Designing a minibinder against an AIG2-like domain protein

A leucine on a loop, with a cysteine beside it and a glutamate close by, is the most distinctive residue of this site. The target is a gamma-glutamylcyclotransferase AIG2-like domain-containing protein from Bacillota, and the binder is an 86-residue miniprotein. All structures and binding changes described here are computational predictions, not experimental observations.

Target sequence: MKKYYIAYGSNLNLEQMKMRCPDSKLIGTGMLNNYQLLFRSNNRHNAVATVEPCLGEKVPVGIFEISERDEKYLDIYEGFPNLYTKKHMTIHSQNIKDEAMVYVMNDGFDYGIPSQYYLNIIRQGYKDCHLDMKYLDNAVKEISEIVEEMEIKEKYPLGYKDIRP

Starting binder: DDIDLLIALIVLLALYLFIDDDDEYTIDVESNVGRPGDDPWLGIVITVHMRDGTTRTIRIRVFRRGIRMTLFDNDGYFVRAVSIPL

A model of the two together, with the target as the first chain:
């Protein structure tokens, strides 16, 4: 039975995806509308990608055909069900109107910054899948601002005043 | 009715914070109310059409404890964000 999987992170990297999921095939690309690409972790400086609802935002994605054994391998790599859980979405790509699985991080993880190593894997994945790098760059800039705000608040918990105006 | 007033006030605040009062522009507004228990519980997108033919986009997420507004330039790049505690 055919299974479809939506990737928005490191599995866009075709070399990595081939090693993790030997039966997988990239069958298309698209946009996850009204979602935002974000980065979260228990380690603020080693965060990993997730997607969350956000009106007007878009996340570039790769759509893969996968086997049942590929999904079992993905579950291990994604730490399902503890780190990520599954959502199912209808795809309307090409002549396919079918259900696709996407991993979404569970609640309870704080915002964080991805490591440069991890981010470079995603950047190569954007290149491999011919995705618009602007979306990744924007997401990284925004998460960096969010984390900076968090760190300032933790350092100066009693004050709201900008020390360097 | 009450939500429409709130959206209007948030839109006016966003335009005040991000768009020069002297500029001539028109806007398009899209909003979405989240499901029960969601946070953010309200999303607003403002597309600002400047006189020179360029656009700006302001994306707004309304949380129970605050509002985050993000400005994007004509090419869709992140410019800056403002967080407003409630």
């Amino acid at each position: 039975m055919k299974k479809y999987y939506i990737a928005y992170g490191s599995n866009l990297n075709l070399e990595q995806m081939k090693m993790r999921c030997p039966d997988s095939k990239l069958i298309g690309t698209g946009m996850l509308n009204n979602y935002q690409l974000l980065f979260r972790s228990n380690n603020r400086h080693n965060a990993v990608a997730t997607v969350e609802p956000c009106l007007g935002e878009k996340v570039p994605v790769g759509i893969f055909e996968i086997s049942e054994r590929d999904e079992k391998y993905l579950d291990i790599y994604e730490g399902f069900p503890n780190l990520y859980t599954k959502k199912h979405m209808t795809i309307h790509s090409q002549n396919i109107k079918d259900e696709a699985m996407v991993y979404v991080m569970n609640d309870g993880f704080d915002y964080g910054i991805p490591s440069q190593y991890y981010l470079n894997i995603i950047r190569q994945g954007y290149k491999d899948c011919h995705l618009d790098m602007k979306y990744l760059d924007n997401a990284v800039k925004e998460i960096s601002e969010i984390v900076e705000e968090m760190e300032i608040k933790e350092k100066y918990p009693l004050g709201y005043k900008d020390i360097r105006p | 009715d009450d939500i429409d007033l709130l959206i209007a006030l948030i839109v006016l605040l966003a335009l005040y914070l991000f768009i020069d009062d002297d500029d001539e522009y028109t806007i398009d507004v899209e909003s979405n109310v989240g499901r029960p228990g969601d946070d953010p519980w309200l999303g607003i997108v403002i597309t600002v059409h400047m006189r020179d033919g360029t656009t700006r986009t302001i994306r707004i997420r309304v949380f129970r404890r605050g509002i985050r507004m993000t400005l994007f330039d004509n090419d869709g790049y992140f410019v800056r964000a403002v967080s407003i505690p409630l």

The leucine, target L55, forms one patch with C54, G56, E57 and Q36. A second patch runs along a glutamate-rich target helix, from K134 to E149. At the start, binder strands 1 to 3 cover the leucine patch, while strand 4 and the following loop meet the helix. Each variant is made from the best design so far, called the parent, and compared with it.

1. L5->A, in binder helix 1, is predicted to leave binding essentially unchanged. Neither side chain keeps a lasting contact with the target, which probably explains why trimming it matters so little. The starting design remains the parent.

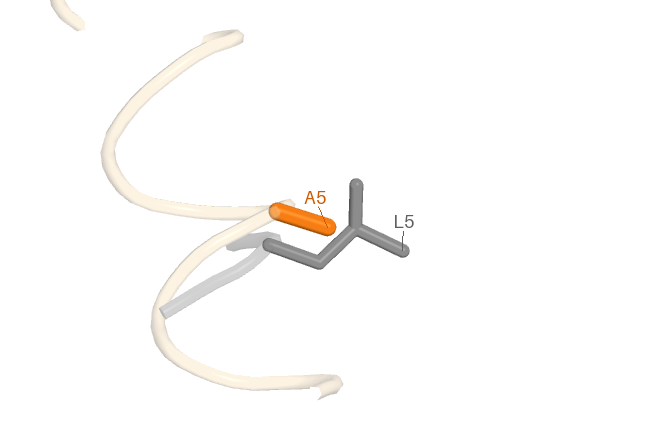
L5->A, with the old side chain gray and the new one orange; target residues, blue in other close-ups, are too distant to appear. Here and below, any dashes link polar atoms that lie close in one sampled model; only those that persist from model to model count as bonds in the text.

2. With V45->L, in strand 2, predicted binding stays about the same. Valine rests against target L55, whereas the longer leucine only grazes L55 and G56. The extra carbon buys no closer fit, and valine stays.

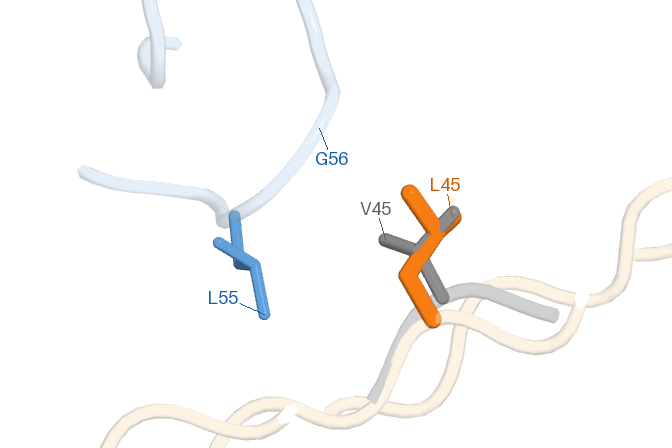
V45->L beside target L55 and G56.

3. A variant combining N32->Q in strand 1, R61->H in strand 3 and F78->Y in the loop after strand 4 is predicted to bind much more tightly. Binder Q32 lies against target L55, as the asparagine did. Binder H61 still touches target C54, but trades the arginine's hydrogen bond to Q36 for bonds to E57 and the L55 backbone. Binder Y78 retains the backbone hydrogen bond to target N138 and the packing along N138, K141, E142 and E145, while its hydroxyl adds a bond to E145. Tyrosine plausibly suits this surface of long, polar-tipped side chains, but no single substitution can be credited. All three pass into the new parent.

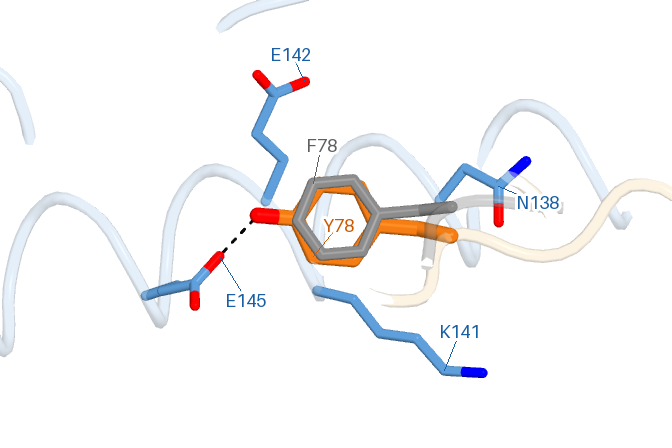
F78->Y with target N138, K141, E142 and E145.

4. A81->S, in strand 5, is predicted to diminish binding. Alanine only brushes target E145, whereas serine makes a backbone hydrogen bond to it, and binder R68 gains a salt bridge to target E149. These added contacts do not explain the decline. The parent keeps alanine.

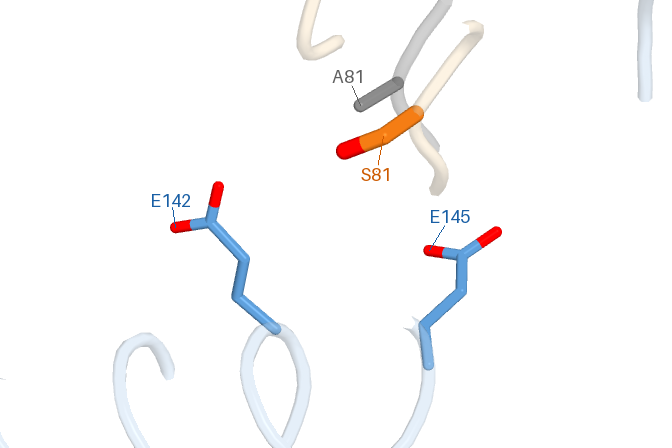
A81->S near target E142 and E145.

5. Together, F72->L in strand 4, G76->M in the following loop and R80->I in strand 5 are predicted to diminish binding greatly. In the parent, F72 leans on target N138, the G76 backbone hydrogen-bonds to that same residue, and R80 lightly touches target E145. The variant cannot be placed reliably, so its contacts are unknown. Losing an aromatic ring, glycine's backbone freedom or a positive charge could each contribute. None of the substitutions is kept.

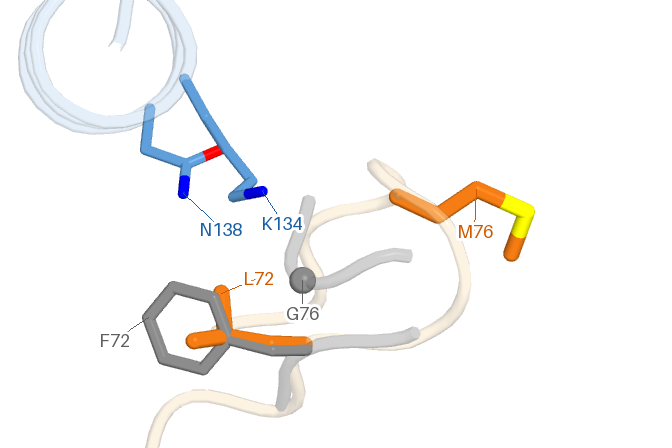
G76->M and F72->L near target K134 and N138, with the variant laid onto the parent's pose.

6. The loop variant Y78->A is predicted to bind far more weakly. Alanine holds on to target N138 but gives up the packing along K141, E142 and E145 and the hydrogen bond to E145. Binder D75 also loses its backbone bond to target K134. New polar contacts from binder R68 and S83 to the helix's glutamates apparently cannot replace the ring's broad coverage, and tyrosine stays.

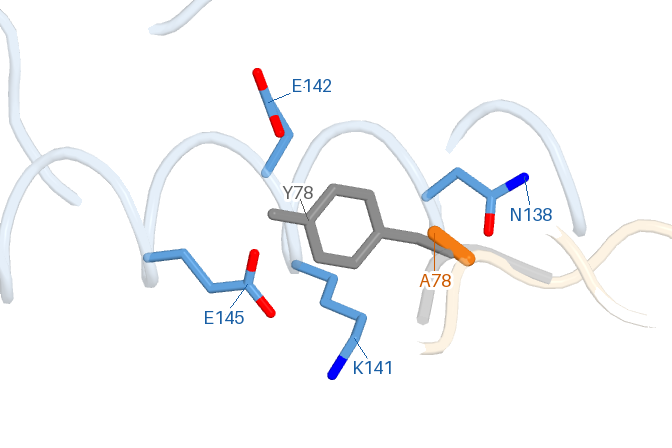
Y78->A facing target N138, K141, E142 and E145.

7. R59->Q, in strand 3, is predicted to diminish binding sharply. The arginine lies against target E57, forms a salt bridge with it and hydrogen-bonds to the G56 backbone. No dependable bound arrangement emerges with glutamine, which is shorter and neutral. Charge, reach or both probably matter here, and the parent retains R59.

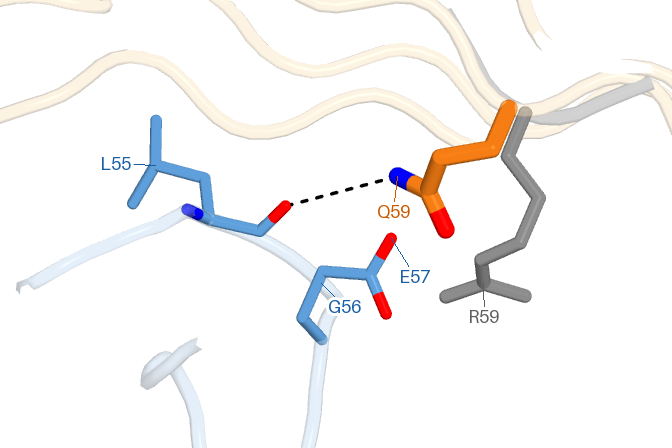
R59->Q with target L55, G56 and E57.

8. With L42->I, in strand 2, the design is predicted to bind more weakly. Both isomers only skim target L55, but binder Q32 now loses its packing against that leucine. Isoleucine branches closer to the backbone and may unsettle neighboring side chains. The substitution is dropped.

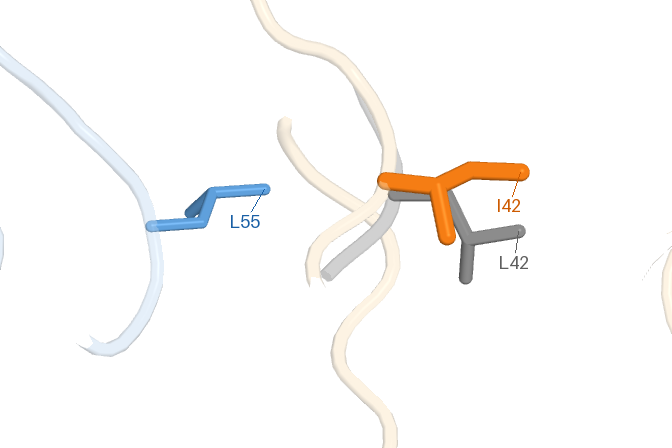
L42->I beside target L55.

9. At the same position, L42->E is predicted to diminish binding severely. The parent's leucine makes only glancing contact with target L55, and the variant's placement is too uncertain to interpret. Taken with the isoleucine result, this suggests that both shape and hydrophobicity matter, perhaps by supporting the binder's own sheet. Leucine is retained.

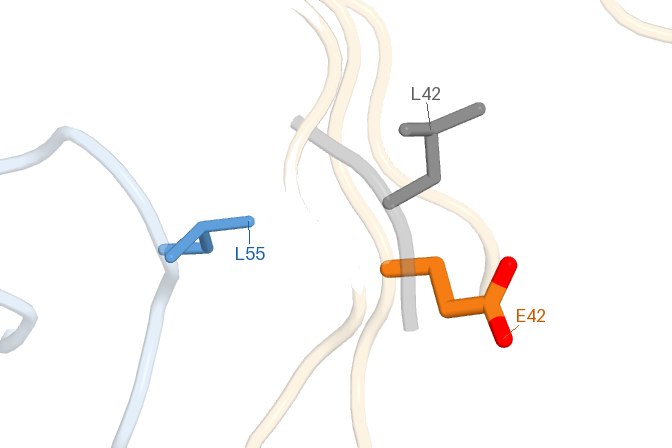
L42->E beside target L55.

10. A variant carrying the loop substitutions D38->W and Y77->K, along with R59->H in strand 3, is predicted to bind much more weakly. Binder W38 covers target L55 more fully than the aspartate did. Binder H59 hydrogen-bonds to target E57, but lacks the salt bridge and the bond to G56. Binder K77 merely grazes target K134, where tyrosine had packed, and binder D75 loses its bond there too. The loss of arginine echoes variant 7, although its share cannot be separated out. The parent is unchanged.

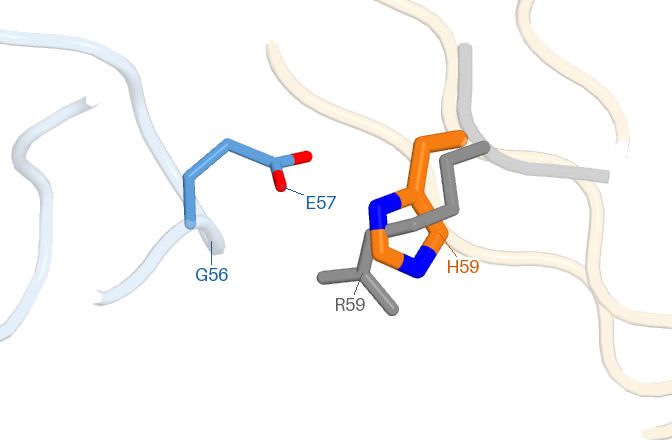
R59->H with target G56 and E57.

11. Y78->R, in the loop facing the target helix, is predicted to diminish binding. Arginine forms salt bridges with target E142 and E145, but no longer packs against E145. Meanwhile, binder R68 loses its bridge to target E142 and its contact with I146, and binder D75 lets go of target K134. The new arginine may compete with R68 for a partner, so a complementary charge need not be a net gain. Tyrosine stays.

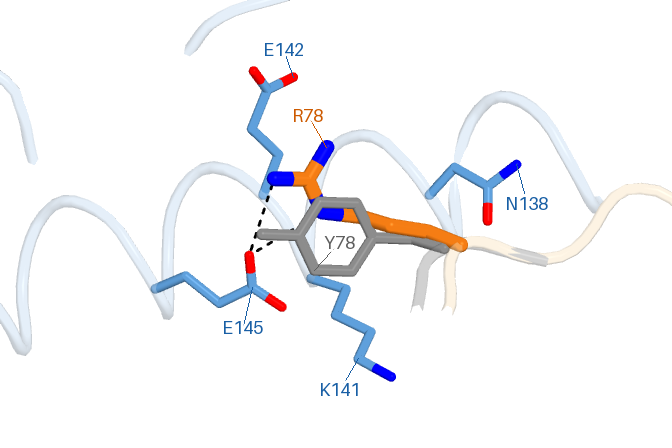
Y78->R with target N138, K141, E142 and E145.

12. The strand 1 variant Q32->E is predicted to bind far more weakly. Glutamate sits against target L55 just as glutamine does, but binder H61 loses its hydrogen bond to target E57. Since the shape hardly changes, the likely cause is a negative charge beside a hydrophobic leucine, in a patch that already carries an acid. Glutamine is kept.

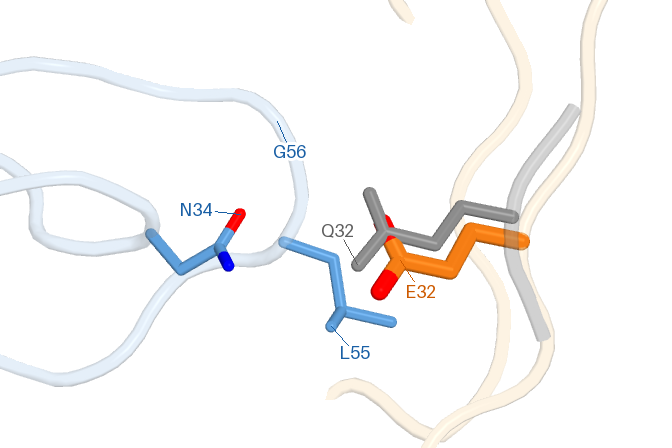
Q32->E near target N34, L55 and G56.

13. Combining W41->L and L42->Q in strand 2 with the loop substitution G76->H is predicted to diminish binding greatly. Both strand positions lose their light touch on target L55. Binder H76 keeps the backbone bond to target N138 and adds packing against K134. The binder shifts: its R59 gains a salt bridge to target E142 but releases G56, and its H61 loses the bond to target E57. A disturbed leucine patch may outweigh the gains, though no one substitution can be blamed. All three are discarded.

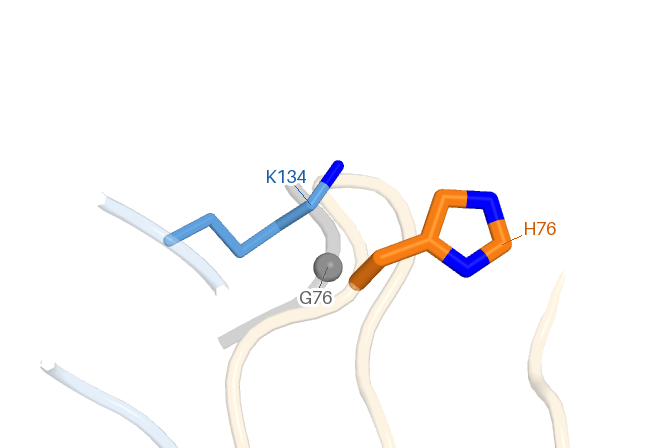
G76->H beside target K134.

14. H61->Q, in strand 3, is predicted to boost binding. Glutamine gives up histidine's hydrogen bonds to target E57 and the L55 backbone, stays against C54 and bonds to Q36, as the starting arginine did. The binder shifts, bringing its E30 and V45 onto target L55 and its R59 onto target C54, while R59 releases target G56. A flexible, neutral amide may let the sheet settle more snugly around the leucine. This variant becomes the parent.

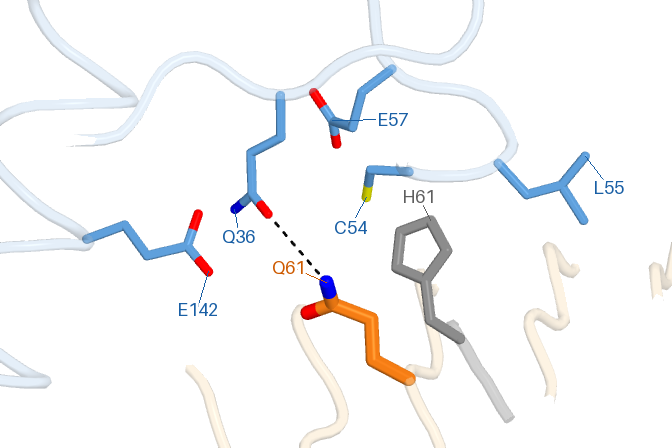
H61->Q with target Q36, C54, L55, E57 and E142.

15. With G43->W, in strand 2, the design is predicted to bind more weakly. Glycine scarcely reaches target L55, whereas tryptophan covers L55 and G56 and hydrogen-bonds to E57. However, binder Q61 loses its packing against target C54, suggesting that the bulky ring disrupts an existing fit. Glycine stays.

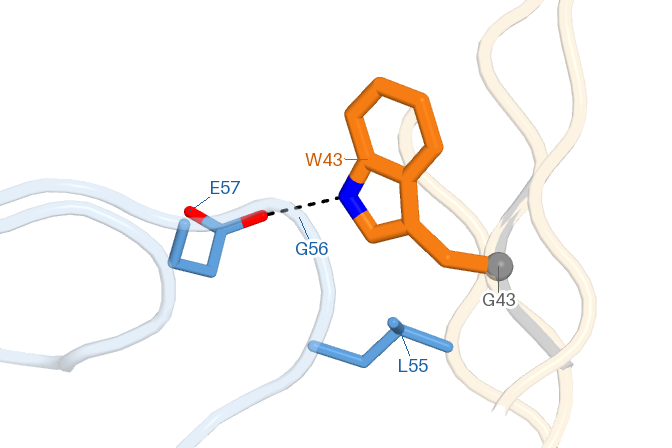
G43->W near target L55, G56 and E57, with the parent laid onto the variant's pose.

The best design overall is variant 14. It differs from the start by N32->Q, R61->Q and F78->Y, and is predicted to bind much more tightly.

Final binder: DDIDLLIALIVLLALYLFIDDDDEYTIDVESQVGRPGDDPWLGIVITVHMRDGTTRTIRIQVFRRGIRMTLFDNDGYYVRAVSIPL

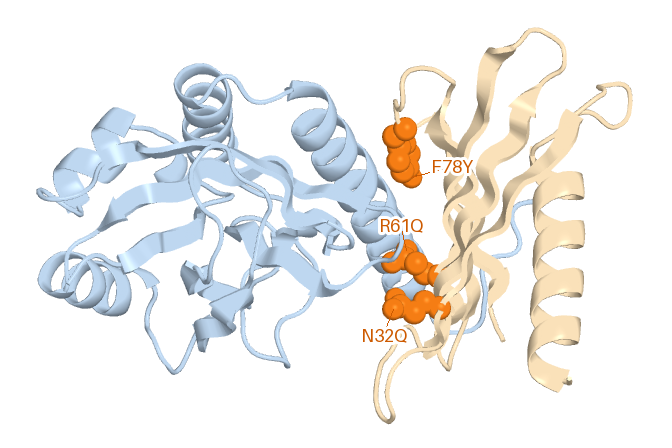
The final complex, with the target pale blue, the binder pale orange and the side chains that differ from the start shown as orange spheres.

At the leucine patch, the predictions favor a close fit of binder E30, Q32 and V45 around target L55, with position 32 uncharged. They also favor arginine at binder position 59, which pairs with target E57 and E142, and glutamine over histidine at 61, where it meets target Q36 and C54. Binder L42 and G43 are best left alone, despite their slight contacts.

Along the helix, the predictions favor tyrosine at binder position 78, its ring lying across the target's side chains and its hydroxyl reaching E145. The backbones of binder D75 and G76 bond to target K134 and N138, and binder Y77 rests on K134. Binder R68 and S83 engage the helix's glutamates, though neither is varied here. The changes to avoid are removing the ring at 78, shortening and neutralizing 59, placing an acid at 32 or 42, and adding bulk or charge that wins new contacts at the expense of existing ones.